# A nanobody against a hydrophobic loop of a DUF3568 protein

A phenylalanine on a short loop between two strands, flanked by valine and isoleucine, is the most distinctive residue of this site. The target is a DUF3568 family protein from the Bacteroidota/Chlorobiota group, possibly one domain of it, and the binder is a nanobody. All structures and outcomes here are computed, and none has been tested experimentally.

Target: MMTIDKPGKSKQELLNSLEKLKTDFAKEISEYDVKLSPITDGYNLKGSKKIVFIEFSVDVNIQAEEGKYVINYTSKNVPQGQIDKAMVKVKEVLDKC

Starting nanobody: QVQLQESGGGLVQAGSSLRLACAATGSIFDIFGMGWYRQAPGKQRGMVAIIVSEDNTYYADSVKGRFTISRDNAKNTVYLQMNSLKPEDTATYYCHAVTGDILELSREDYDYWGQGTQVTVSS

The two are predicted to dock like this:
Amino acid sequence: MMTIDKPGKSKQELLNSLEKLKTDFAKEISEYDVKLSPITDGYNLKGSKKIVFIEFSVDVNIQAEEGKYVINYTSKNVPQGQIDKAMVKVKEVLDKC
Amino acid sequence: QVQLQESGGGLVQAGSSLRLACAATGSIFDIFGMGWYRQAPGKQRGMVAIIVSEDNTYYADSVKGRFTISRDNAKNTVYLQMNSLKPEDTATYYCHAVTGDILELSREDYDYWGQGTQVTVSS
Repeated sequence: MMTIDKPGKSKQELLNSLEKLKTDFAKEISEYDVKLSPITDGYNLKGSKKIVFIEFSVDVNIQAEEGKYVINYTSKNVPQGQIDKAMVKVKEVLDKC
Repeated sequence: QVQLQESGGGLVQAGSSLRLACAATGSIFDIFGMGWYRQAPGKQRGMVAIIVSEDNTYYADSVKGRFTISRDNAKNTVYLQMNSLKPEDTATYYCHAVTGDILELSREDYDYWGQGTQVTVSS
């Protein structure tokens, strides 16, 4: 679990920011093998690939709460360095909104 | 572009051991996993052993307890230690690698195969 503090921002303000991010990046999301789905108070992002008998997957929830974003993820068979890189990118994007 | 080079195959008697190696070179990004597959004449290519991280290995039932896969992450090299070899282990052994990042905004698949190395086990 990772949190991104947004002092002074309401839950609704953060939800609006997530919706704008989804809209601003809609083309990029649709062009890549990432499935985006709405969930309560946020979005789920899922990527996976199956090679022969092994599935590689990452599943990320980004949810707004009062004054913060809350990020939870699970993964299967993905190197930790890949996960760390992805989480740095998520933080960079969400810090700006 | 990734290139896979197998080595260590040969002709041995039943009960013997061999160690295969597969080195990945070229435009290598992150490697998710490497593994060994084998194909005997007239049969489909089948999984032998896969390593996706230092802790996650998978084996076909027919080789479990006899074969051990290991990886040198610094060298992008995978090894297959084959002990107690049997005539039914006779096959061409192929290295396979999955490279890339399923979280990046790229759609290209990065799975690669080697040319194969022959293992022949005589009675």

Numbering runs sequentially along each chain, without an antibody scheme. That phenylalanine is target Phe53, initially touched by the binder's framework Met47. Binder Phe32 rests on target Phe56, Val78, Pro79 and Gln82, and binder Asp101 forms a salt bridge with target Lys85. Every mutation is made in the binder.

## CDR1 and the hydrophobic strands

The first trial, Gly33Leu in CDR1, is predicted to improve binding greatly. Glycine makes no steady contact, whereas leucine packs against target Ile51 and Phe56, probably filling empty space beside these nonpolar side chains. The pose shifts, bringing binder Ile50 and Tyr58 onto target Phe53. This design becomes the running best.

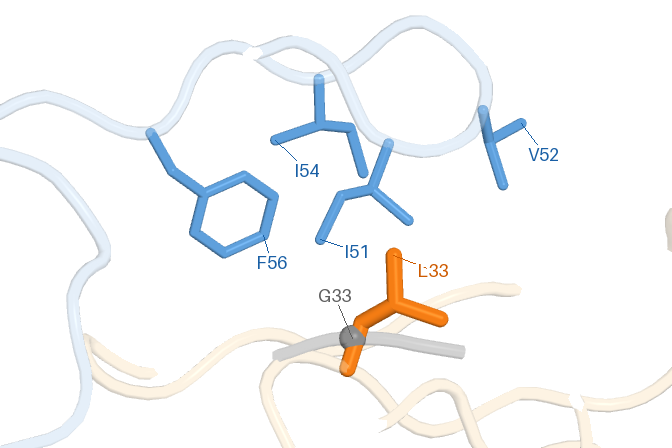
Gly33Leu, with the old residue in gray, the new in orange, and target Ile51, Val52, Ile54 and Phe56 in blue. Throughout, dashed lines are the polar contacts of just the one model drawn; some don't hold up in repeat predictions, and the text doesn't count them.

Next door, Phe32Leu is predicted to be harmless, but brings no gain and is not kept. Leucine retains target Ile51, Phe56 and Pro79 while losing Gln82, which suggests that this patch needs nonpolar bulk more than an aromatic ring.

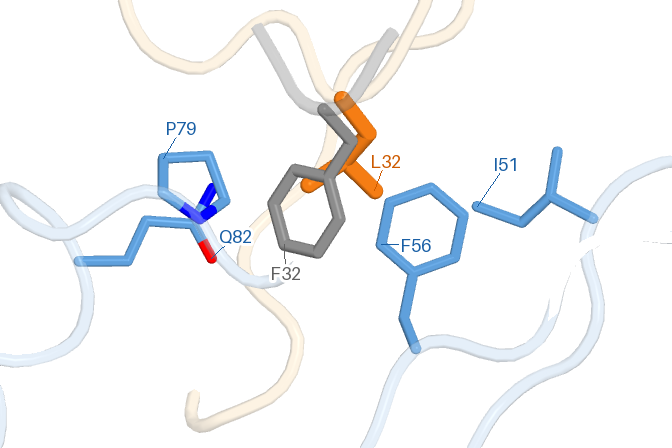
Phe32Leu beside target Ile51, Phe56, Pro79 and Gln82.

## CDR2 and CDR3 on the flanks

With Tyr58Asn, Val98Ile and Asp101Glu together, computed binding goes down sharply. In CDR2, asparagine keeps target Phe53 but loses Ile54. In CDR3, isoleucine only grazes target Ile51, and the longer glutamate gives up the salt bridge to target Lys85. Any of these losses could contribute, and the set is discarded.

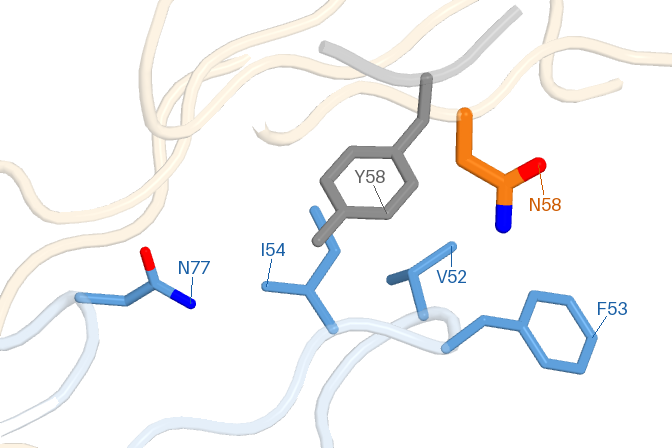
Tyr58Asn near target Val52, Phe53, Ile54 and Asn77.

Combining Phe32Leu, Ser53Thr and Ile102Met comes out level in the prediction, so the running best stands. Threonine loses serine's hydrogen bond to the backbone of target Asn77. The flexible methionine trades some packing partners for target Ser48, Lys49 and Phe56, while its backbone still bonds to target Gln82. Gains and losses may cancel.

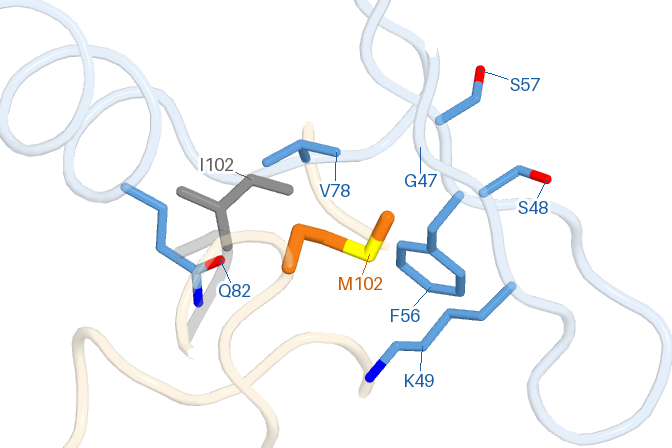
Ile102Met among target Ser48, Lys49, Phe56, Val78 and Gln82.

Asp30Asn, Tyr58Trp and Asp109Val leave computed binding about unchanged and are not adopted. Tryptophan covers target Phe53 and Ile54 as tyrosine does, consistent with a broad ring suiting this surface. Residue 30 loses its hydrogen bond to target Gln82, and residue 109 its salt bridge to target Lys49, so neither link appears essential.

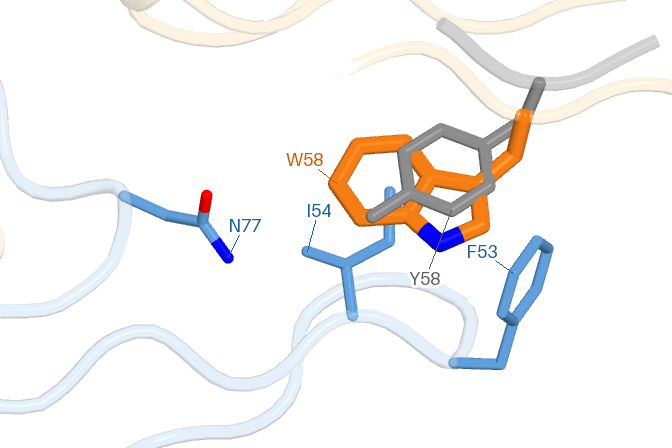
Tyr58Trp with target Phe53, Ile54 and Asn77.

The trial of Phe32Tyr, Tyr58Asp and Leu105Ile comes out behind in the prediction and is dropped. The new tyrosine keeps most of phenylalanine's contacts, but aspartate, like asparagine earlier, loses target Ile54. Residue 105 moves from target Gly47 and Lys49 to Glu31, Tyr32 and Asp33. Binder Leu33 also leaves target Ile51 and Phe56, so poorer hydrophobic coverage is a plausible cause.

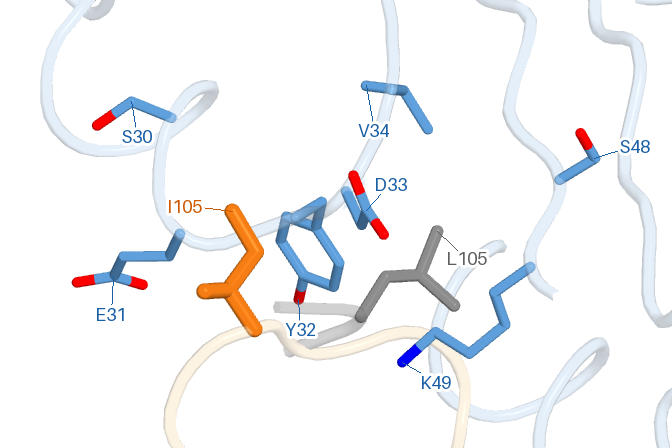
Leu105Ile near target Glu31, Tyr32, Asp33 and Lys49.

Asp30Ile, Phe32Leu and Ile50Thr are together predicted to impair binding, and are set aside. Isoleucine 30 replaces a hydrogen bond with packing on target Pro79 and Gln82, while leucine 32 misses target Ile51. In CDR2, Ile50 lies against target Val52, Phe53 and Ile54, but the smaller, polar threonine only brushes Ile54. That retreat is a reasonable suspect, though it is not tested alone.

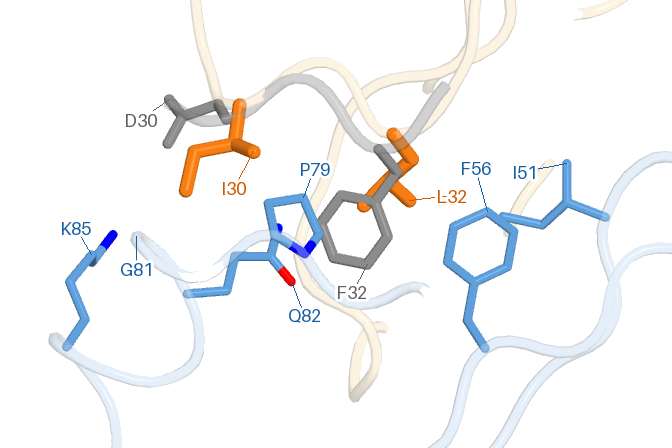
Phe32Leu and Asp30Ile near target Ile51, Phe56, Pro79 and Gln82.

A design with Ile50Leu, Leu105Gly and Arg107His is equivalent by the score, leaving the running best in place. Leucine 50 stays on target Phe53 and Ile54, preserving nonpolar cover. Residues 105 and 107 both lose backbone hydrogen bonds to target Lys49, which suggests that this stretch of CDR3 can rearrange at little net cost.

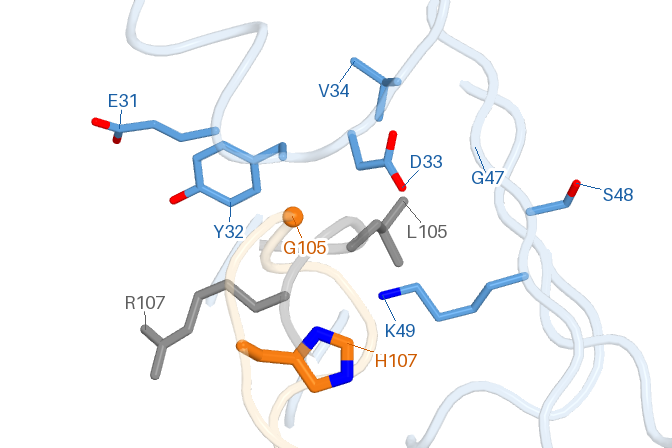
Leu105Gly and Arg107His near target Glu31, Tyr32, Gly47 and Lys49.

## The Asn77 edge and the length of CDR3

Computed binding goes up with Val52Leu, Ser106Gly and Asp109Pro. In CDR2, leucine keeps target Phe56 and Asn77 but releases Ile54. Glycine, like serine, makes only glancing contact, and proline retains target Ile51 without the salt bridge to Lys49. The pose shifts, and binder Ile102 gains a backbone hydrogen bond to target Lys49. The contacts offer no clear explanation, although glycine and proline may favor a different loop shape. All three mutations enter the running best.

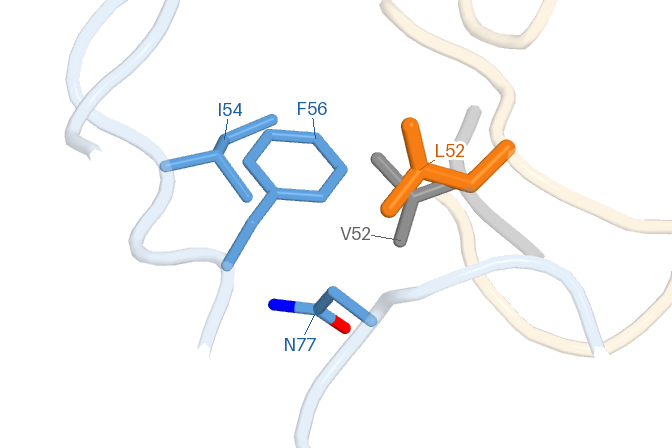
Val52Leu beside target Ile54, Phe56 and Asn77.

Tyr110Glu, late in CDR3, is predicted to be harmless and is not retained. Neither side chain touches the target steadily, so the added charge presumably has little to act on.

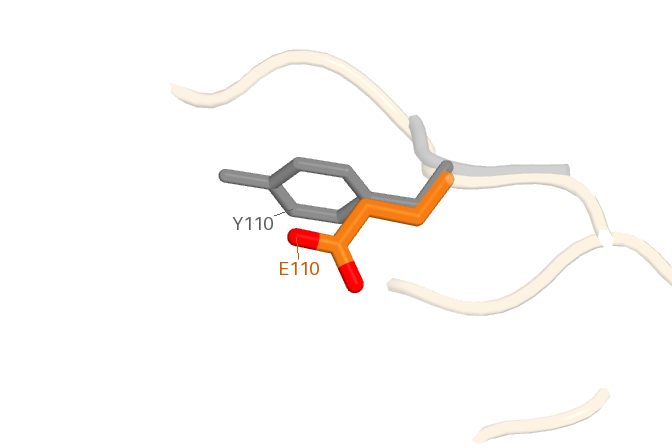
Tyr110Glu, with no target residue close enough to be drawn.

The combination of Phe32Leu, Leu33Phe and Leu52Gln is inferior by the score and is rejected. Phenylalanine 33 spreads from target Val52 onto Ile51, Ile54 and Phe56, but leucine 32 loses Ile51, and the polar glutamine trades Phe56 for Ile54. Binder Ile102 also loses its backbone bond to target Lys49. Wider contact at one position may not repay disturbance around it.

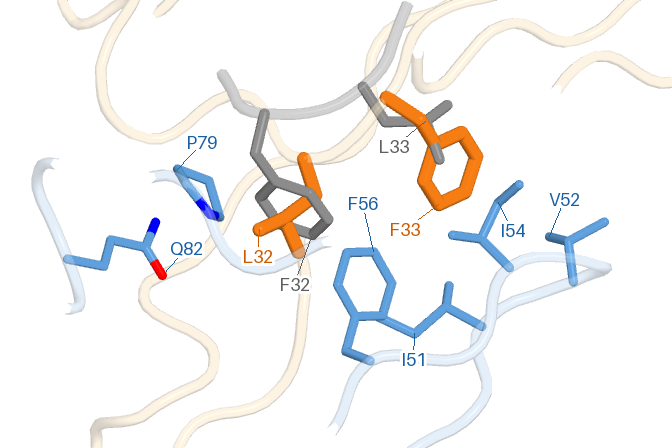
Leu33Phe and Phe32Leu among target Ile51, Val52, Ile54, Phe56 and Pro79.

Ile50Val, Tyr58Leu and Ile102Gly come out far behind in the prediction and go no further. In the running best, residues 50 and 58 pack on target Ile54, while Ile102 lies against target Phe56, Pro79 and Gln82. Shrinking all three may remove too much support, but the new complex cannot be placed reliably, so its contacts are unknown.

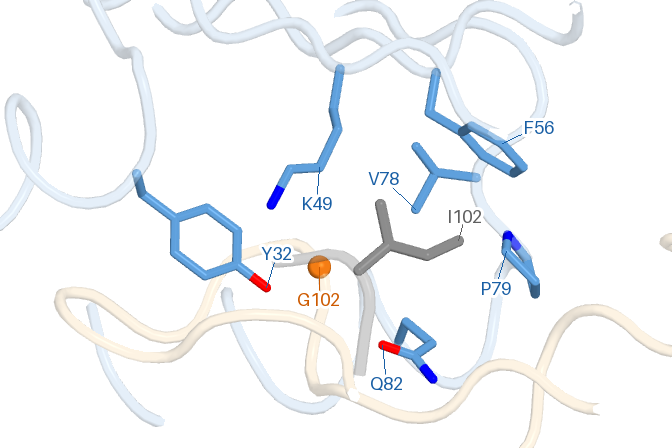
Ile102Gly near target Lys49, Phe56, Pro79 and Gln82.

Tried alone, Leu105Ile makes no appreciable difference to computed binding and is not carried forward. Isoleucine keeps target Tyr32, trades Val34 for Glu31 and Asp33, and bonds backbone to backbone with Glu31. The salt bridge from binder Asp101 to target Lys85 disappears, suggesting that other contacts can compensate for it.

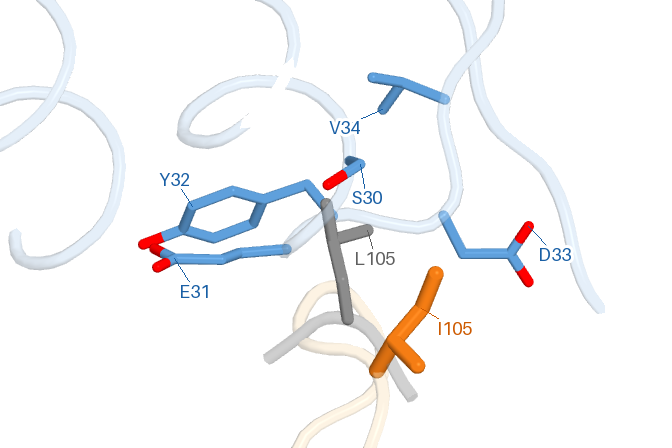
Leu105Ile beside target Glu31, Tyr32, Asp33 and Val34.

Gly106Met is predicted to be harmful, so glycine stays. Where glycine just skims target Tyr32, methionine packs on target Tyr32, Val34, Gly47 and Ser48 and makes a backbone bond to Asp33. However, the pose shifts, taking binder Phe32 off target Ile51 and breaking the Asp101 salt bridge. The bulky side chain may gain its local contacts at the expense of the overall fit.

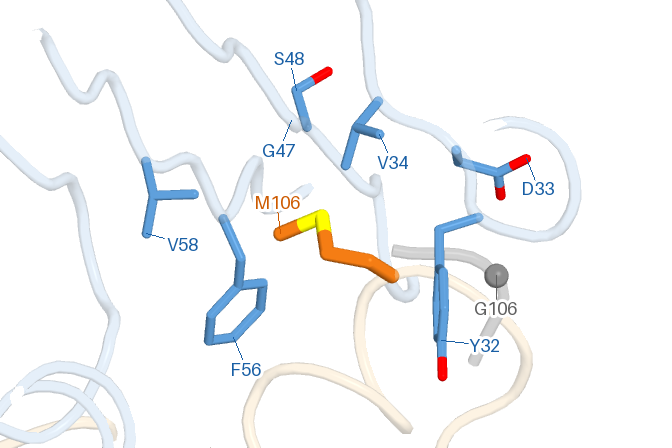
Gly106Met near target Tyr32, Asp33, Val34, Gly47 and Ser48, with the old binder laid onto the new pose.

## Around Gln82 and Lys49

Asp30Asn, Glu54Asn and Gly100Leu come out ahead in the prediction and are carried forward together. Two acidic residues without steady contacts become amides, which can both donate and accept hydrogen bonds: Asn30 bonds to target Gln82, and Asn54 to target Asn77. Leucine 100 gives up glycine's backbone bond to Gln82 and packs on target Lys49, whose long side chain offers nonpolar surface. The pose shifts, engaging binder Phe29 with target Gly81 and Gln82. No single mutation can be credited, and Asp30Asn also appears in an earlier neutral set.

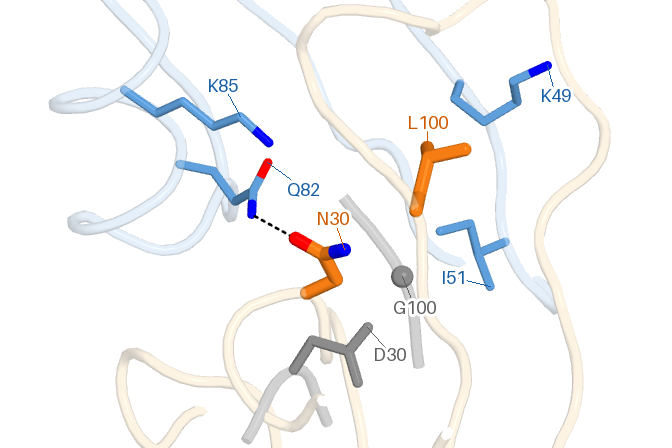
Gly100Leu and Asp30Asn near target Lys49, Ile51, Gln82 and Lys85.

Phe29Met, Asn30Thr and Leu52Tyr are predicted to impair binding severely and are not kept. Methionine loses phenylalanine's hold on target Gly81, Gln82 and Lys85, and threonine loses the hydrogen bond to Gln82. Tyrosine bonds to the backbone of target Ile51 and Ile54 but leaves Phe56 and Asn77. The new bonds apparently cannot offset the weakened CDR1 contacts and lost packing.

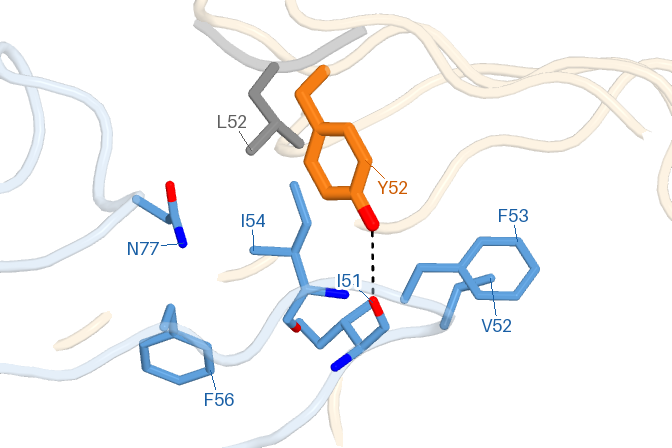
Leu52Tyr among target Ile51, Ile54, Phe56 and Asn77.

## What the target wants

The overall best design carries Asp30Asn, Gly33Leu, Val52Leu, Glu54Asn, Gly100Leu, Ser106Gly and Asp109Pro. It is far superior to the start by the score, and its interface is predicted with confidence.

Final nanobody: QVQLQESGGGLVQAGSSLRLACAATGSIFNIFLMGWYRQAPGKQRGMVAIILSNDNTYYADSVKGRFTISRDNAKNTVYLQMNSLKPEDTATYYCHAVTLDILELGREPYDYWGQGTQVTVSS

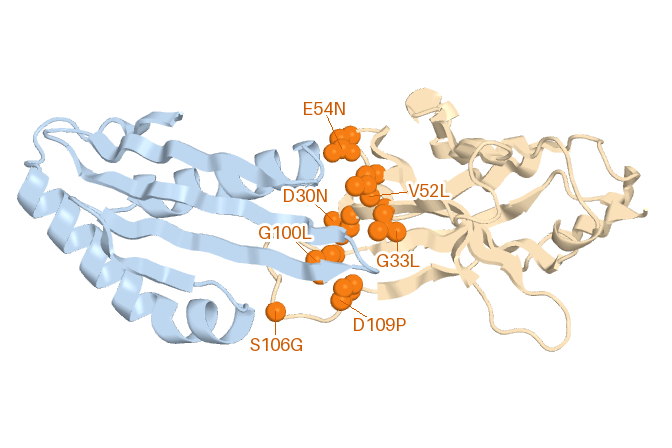
The final complex, with the target pale blue, the binder pale orange, and side chains that differ from the start as orange spheres.

The predictions favor nonpolar cover over target Ile51 to Phe56. Leucine at binder position 33 has the clearest support, beside phenylalanine or leucine at 32. Isoleucine or leucine at 50 and a large aromatic ring at 58 cover target Phe53 and Ile54, while leucine at 52 reaches Phe56.

Around this core, the favored design places binder Phe29 and Ile102 against the helix bearing target Gln82, asparagines at 30 and 54 toward target Gln82 and Asn77, and Asp101 toward target Lys85. Binder Leu100 and Pro109 lie against target Lys49. Position 105 tolerates variation, and 110 accepts glutamate.

The predictions disfavor methionine in place of glycine at binder position 106. They also disfavor sets that put small polar residues at 50 or 58, put glutamine or tyrosine at 52, or shrink several hydrophobic anchors at once, although the individual mutations in those sets remain untested alone.